Biochemist: This site on an Xcc1710-like domain-containing protein from Betaproteobacteria mixes greasy side chains with charges and backbone groups. How does an 88-residue minibinder cover the former without stranding the latter?

Target: MKHGAMKLHLTTAENNNLITGYSQSYIEVNKQRHARNLIVMPQQLILDWDVKNFTELTEQHLSKIAEFNSEVVLLGVGEKHQFLHPKIYQSLAVKGIPVECMTTGAACRTYNILMSEGRNVLAALIL

Starting binder: ELVVIKEVLYDGDIELTVYLDREADDDDDDDYFLAIRIRQGGRTHFAAVEIDKNGARLDHQRLTDEQQRAIKRFLKRLGIDVPFPDDQ

The two are predicted to dock like this:
Amino acid sequence: MKHGAMKLHLTTAENNNLITGYSQSYIEVNKQRHARNLIVMPQQLILDWDVKNFTELTEQHLSKIAEFNSEVVLLGVGEKHQFLHPKIYQSLAVKGIPVECMTTGAACRTYNILMSEGRNVLAALIL
Amino acid sequence: ELVVIKEVLYDGDIELTVYLDREADDDDDDDYFLAIRIRQGGRTHFAAVEIDKNGARLDHQRLTDEQQRAIKRFLKRLGIDVPFPDDQ
């Protein structure tokens, strides 16, 4: 299946936050487990993001994220795919910052890939 | 350990950058993860495809039908038949 593909070796992970694991109950960043919703960026980890769960996510929670001016925001919406009304991320949209909603596991893995490629990625992760 | 294999391909005016991620510490050879960057008309999106022994799921919110079909054509060339959910 994968013969002939080029491997990508990433050198920036040594100074950047790396998501090293995840489950239904925690997200592991740099081998440290956090049993909470959080925001991870290459150079910053925010552990006091006050989102309780996906259904209580508001435009205000996302407007605070817009202030980081990331290239892309990955929104991990939990274990199962869930639709987020575009009005909730309007502040990111007006700045031209794409918001990509996916399961939290997919967001964790996509974050690592983009971070390792040197992109200014933000992952907002809801357990 | 993160191992990423990257491929860039075009389907008309759609540019797909496909990143293959397979964790080396798992003996399950059927499980794969793809991150996909989609560029078209100056817009960029990212999506994920999770592949296991039960099939494949495209994880996205805002791809057009055209963009989803481009991803499906690529996966089919790799022998991966992906049933995409309806946009309705």

Structural biologist: We can compare changes one by one against the best design so far, the reference. All structures and outcomes are computed, not measured.

Biochemist: Binder Asp59 hydrogen-bonds to target His81 and Thr103 and rests on Met102. Would D59I make the complex more or less stable?

Structural biologist: About equally stable, by prediction. Isoleucine loses the hydrogen bonds but lies against His81 and Met102, which may compensate. We keep aspartate.

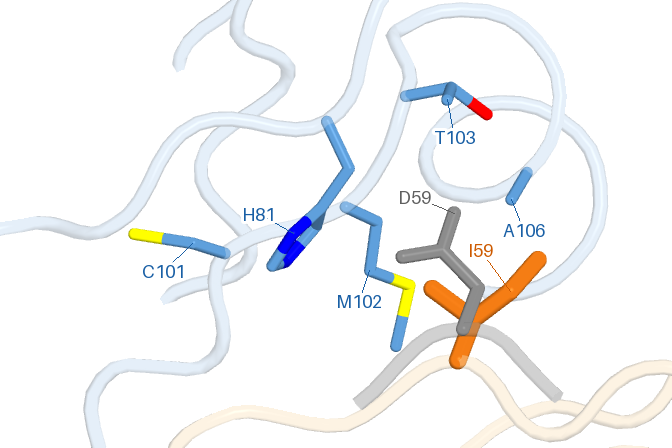
D59I near target His81, Met102 and Thr103, with the old side chain gray, the new orange and target residues blue. The close-ups each come from a single predicted structure, whose polar contacts are dashed; only those that persist from model to model count as bonds in the text.

Biochemist: Would D59V bind less well than the reference?

Structural biologist: Yes, less well in the model. Valine touches only target Met102, and is probably too short to make up for the lost bonds.

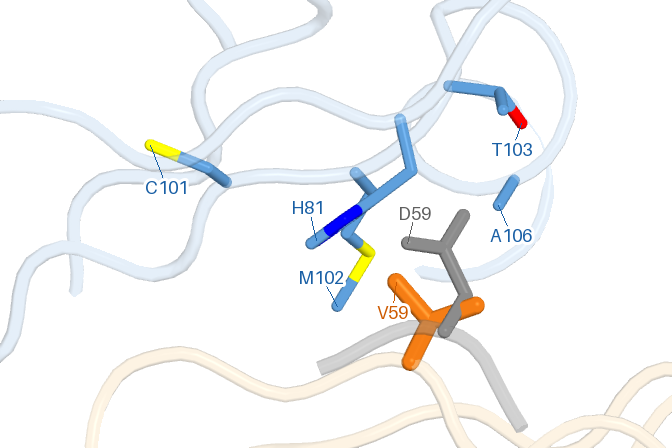
D59V near target His81, Met102 and Thr103.

Biochemist: Binder Gln61 contacts target Phe83 and Cys101, and hydrogen-bonds to Tyr89 and the Leu84 backbone. With Q61R, would binding stay the same?

Structural biologist: No, predicted binding falls sharply. Arginine bonds instead to target His81 and the Gln82 backbone, apparently a poor substitute for the amide's fit.

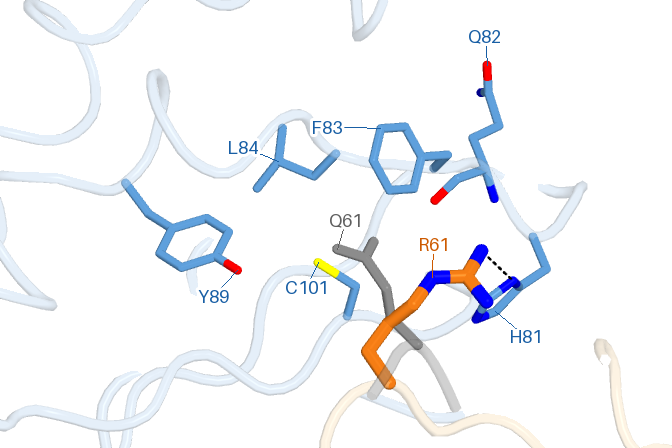
Q61R among target His81, Gln82, Leu84 and Tyr89.

Biochemist: Binder Val4 leans on target Ile113. Does V4A gain binding?

Structural biologist: No, it is predicted to be neutral. Alanine meets target Leu10 instead, so the original contact seems dispensable. Valine stays.

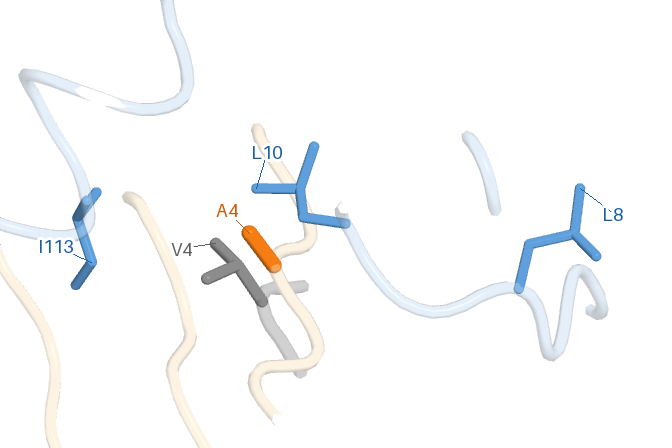
V4A with target Leu8, Leu10 and Ile113.

Biochemist: Binder Ala35 grazes target Thr110 and Ile113. What would A35N do to stability?

Structural biologist: The complex is predicted to be far less stable. No reliable arrangement emerges, so I can only suggest that a larger, polar group fits badly here.

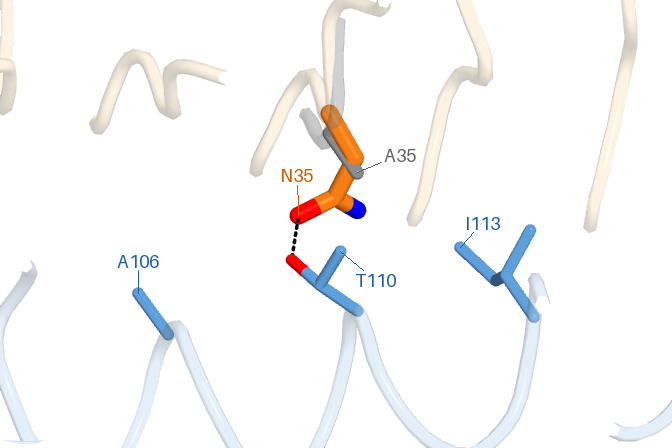
A35N near target Thr110 and Ile113.

Biochemist: Binder His45 hardly reaches target Glu100. Would H45R weaken binding?

Structural biologist: No, it is predicted to bind better. Arginine lies along Glu100 and forms a salt bridge, probably thanks to its reach and dependable positive charge. This becomes the reference.

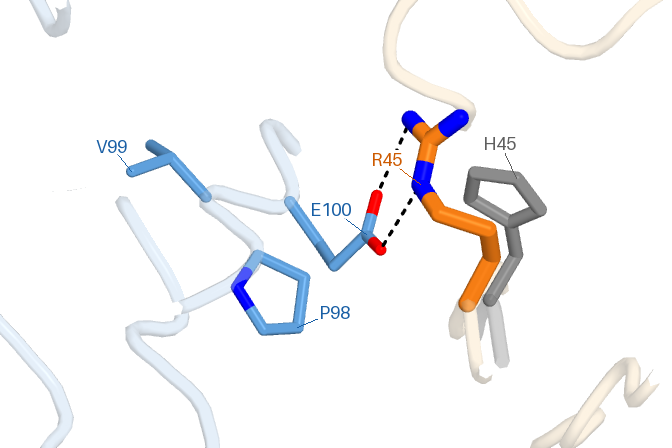
H45R beside target Pro98, Val99 and Glu100.

Biochemist: Binder Gln61 still bonds to target Leu84 and Tyr89, and now also touches Glu100. Would Q61R leave binding unchanged in this background?

Structural biologist: No, the prediction drops steeply. Arginine only brushes target Phe83, the binder shifts, and its Asp59 and His60 lose their backbone hydrogen bonds. Glutamine seems to anchor this loop.

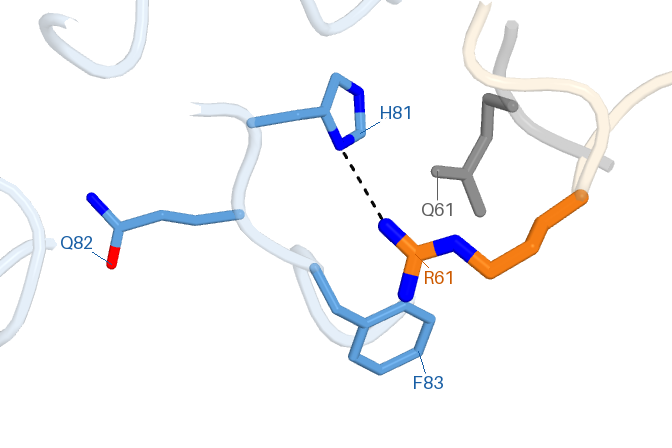
Q61R near target His81, Gln82 and Phe83, with the old binder overlaid on the new pose.

Biochemist: Binder Glu50 hydrogen-bonds to target Thr103. Is E50D a gain-of-binding change?

Structural biologist: No, it loses predicted binding. Aspartate keeps the charge but holds no lasting contact, presumably because it is a methylene shorter.

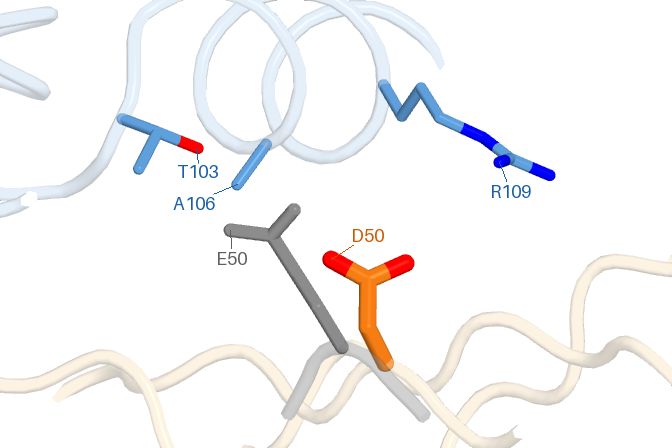
E50D near target Thr103, Ala106 and Arg109.

Biochemist: Binder Tyr32 has no persistent contact with the target. Would Y32R make the complex more or less stable?

Structural biologist: More stable, as modelled. Arginine makes no lasting contact either. Binder Glu50 now settles against target Ala106, but the contacts don't really explain the gain. The new reference carries Arg32 and Arg45.

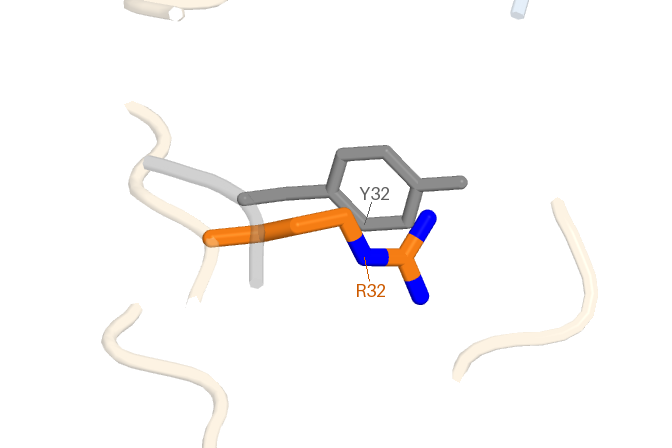
Y32R, with no target residue close enough to draw.

Biochemist: Here binder Asp59 lies against target His81 and Met102 and bonds to the Thr103 backbone. Would D59V bind less well than this reference?

Structural biologist: Yes, less well by prediction. Valine again keeps only Met102, and binder Glu50 also loses its bond to Thr103. Giving up both the polar bond and the His81 contact probably accounts for it.

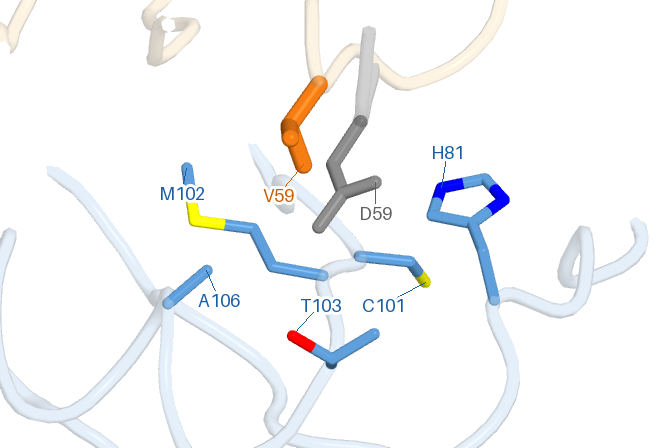
D59V beside target His81, Met102 and Thr103.

Biochemist: Binder Phe33 covers target Ala106 and Arg109. Would binding hold steady with F33V?

Structural biologist: No, it is expected to decrease. Valine touches the same residues, but likely covers less surface than the ring. Binder Tyr19 also loses its bond to target Glu117.

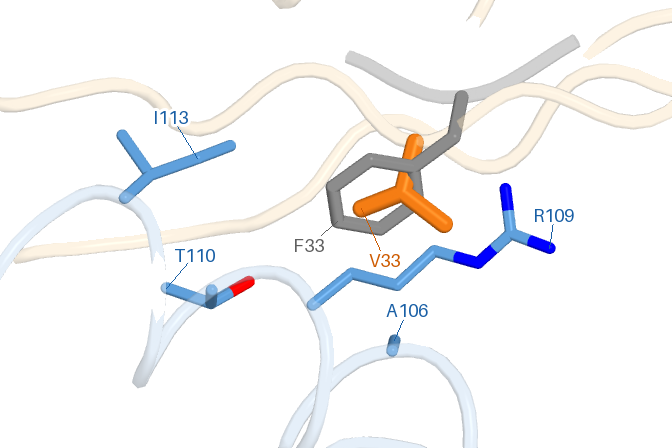
F33V facing target Ala106 and Arg109.

Biochemist: Back at binder Ala35, just touching target Thr110 and Ile113, does A35V count as a gain?

Structural biologist: No, a predicted loss. Valine presses against both, but binder Tyr19 and Glu50 lose their bonds to target Glu117 and Thr103. As with asparagine, extra bulk may disturb a close fit.

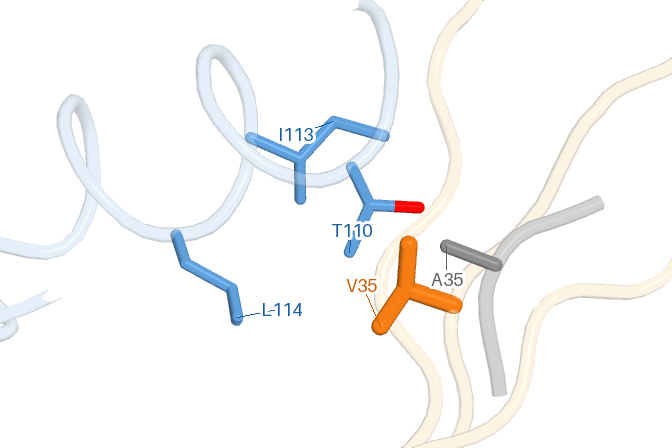
A35V against target Thr110, Ile113 and Leu114.

Biochemist: Binder Tyr19 lies on target Ile113 and Glu117, hydrogen-bonding to the latter. Would the complex be more or less stable with Y19L?

Structural biologist: Much less stable, the prediction says. Leucine still touches both but cannot bond to the carboxylate. The hydroxyl and the broad ring may both matter, and this change doesn't separate them.

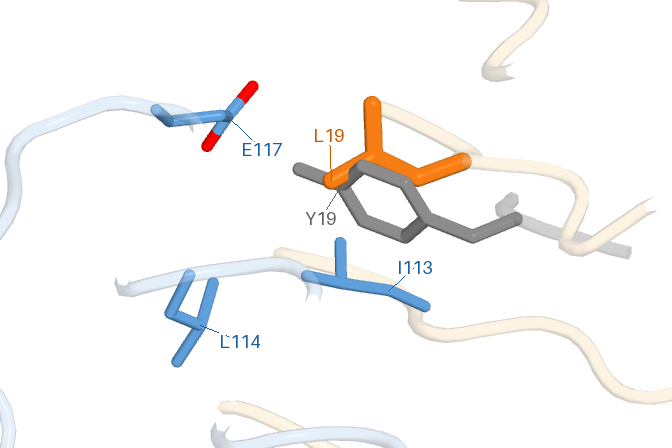
Y19L beside target Ile113, Leu114 and Glu117.

Biochemist: Binder His60 rests on target Phe83, and its backbone bonds to His81. Would H60A bind less well?

Structural biologist: Yes, modelled binding is weaker. Alanine only skims target Cys101, and binder Gln61 loses its hold on target Tyr89. The histidine ring probably helps position the loop.

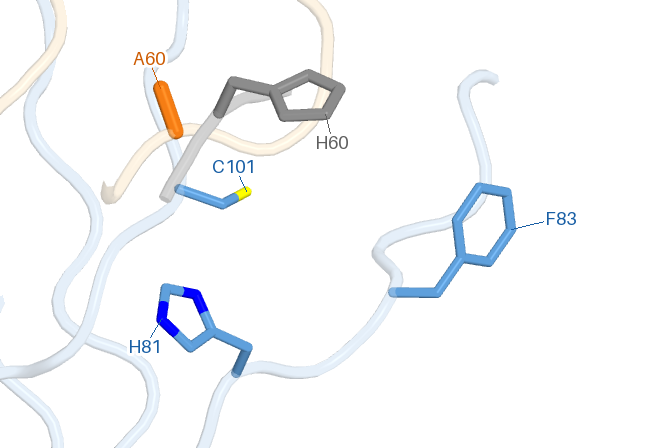
H60A near target His81, Phe83 and Cys101.

Biochemist: Binder Glu7 makes no lasting contact. If E7W were the only difference, would binding remain the same?

Structural biologist: Yes, about the same by prediction. Tryptophan reaches target Ala5, near a possibly flexible chain end where extra contact may be worth little. Glutamate stays.

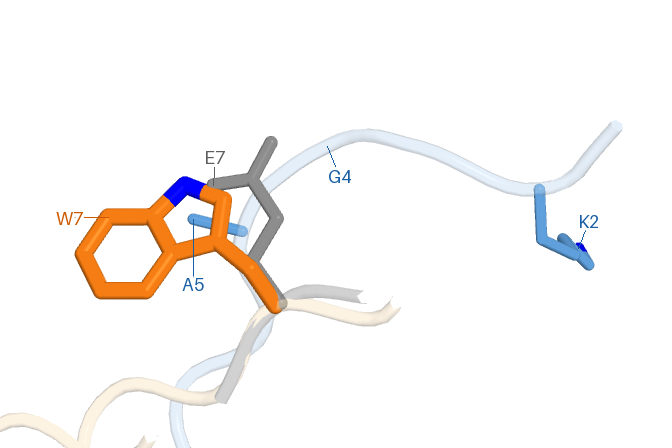
E7W near target Lys2, Gly4 and Ala5.

Biochemist: Binder Asp21, initially salt-bridged to target Arg109, only grazes Arg109 and Ile113 in this reference. Does D21L gain binding?

Structural biologist: No, predicted binding declines. Leucine contacts both, but removes a negative charge near the arginine, and binder Val4 loses target Ile113. Either could outweigh the added packing.

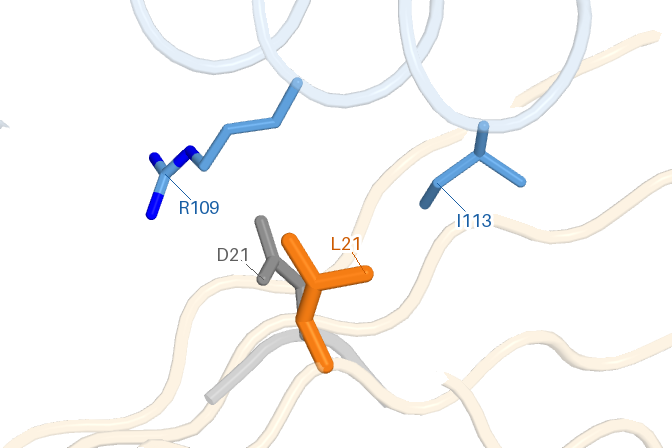
D21L beside target Arg109 and Ile113.

Biochemist: Binder Ala47 is in light contact with target Met102. How would A47W affect stability?

Structural biologist: The modelled complex is far less stable. Tryptophan finds no steady partner, the binder moves, and its Asp59 and His60 lose their backbone hydrogen bonds. The ring probably cannot fit the original arrangement.

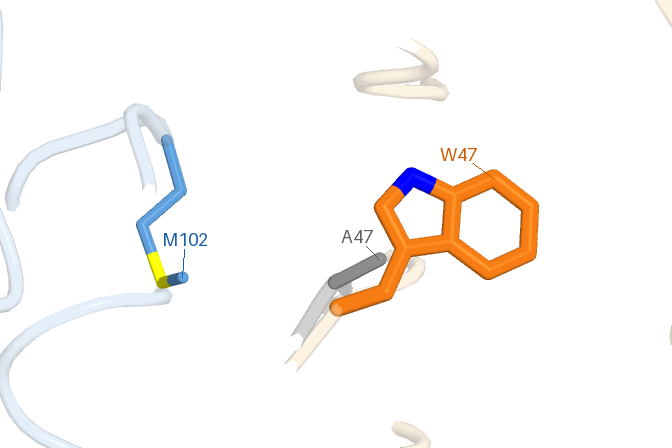
A47W near target Met102.

Biochemist: Which candidate comes out best overall?

Structural biologist: The one with H45R and Y32R. It is predicted to bind far better than the start, and its interface is modelled with confidence.

Its sequence: ELVVIKEVLYDGDIELTVYLDREADDDDDDDRFLAIRIRQGGRTRFAAVEIDKNGARLDHQRLTDEQQRAIKRFLKRLGIDVPFPDDQ

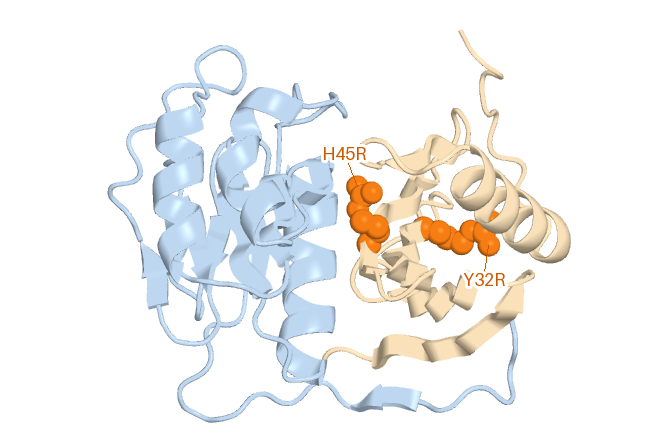
The final complex, with the target pale blue, the binder pale orange and the changed side chains as orange spheres.

Biochemist: So what does this target want from a binder?

Structural biologist: The predictions favor aromatic rings on its helical face: binder Tyr19 over target Ile113 and Glu117, and binder Phe33 over target Ala106 and Arg109. They favor long charged side chains too, with binder Arg45 reaching target Glu100 and binder Glu50 reaching target Thr103. Binder Phe46 also packs on target Val72 and Leu114, though no candidate tests it.

Binder Gln61 is favored for its amide bonds to target Tyr89 and the Leu84 backbone, with binder His60 beside it on target Phe83. Binder position 59 takes aspartate or isoleucine, but valine does worse. Arginine is favored at binder position 32, for unclear reasons.

The predictions argue for keeping binder Ala35 and Ala47 small and Asp21 acidic, and against arginine at 61 or trimming the rings at 19, 33 and 60. Added hydrophobic contact alone brings no predicted gain in these candidates, especially where it costs hydrogen bonds elsewhere.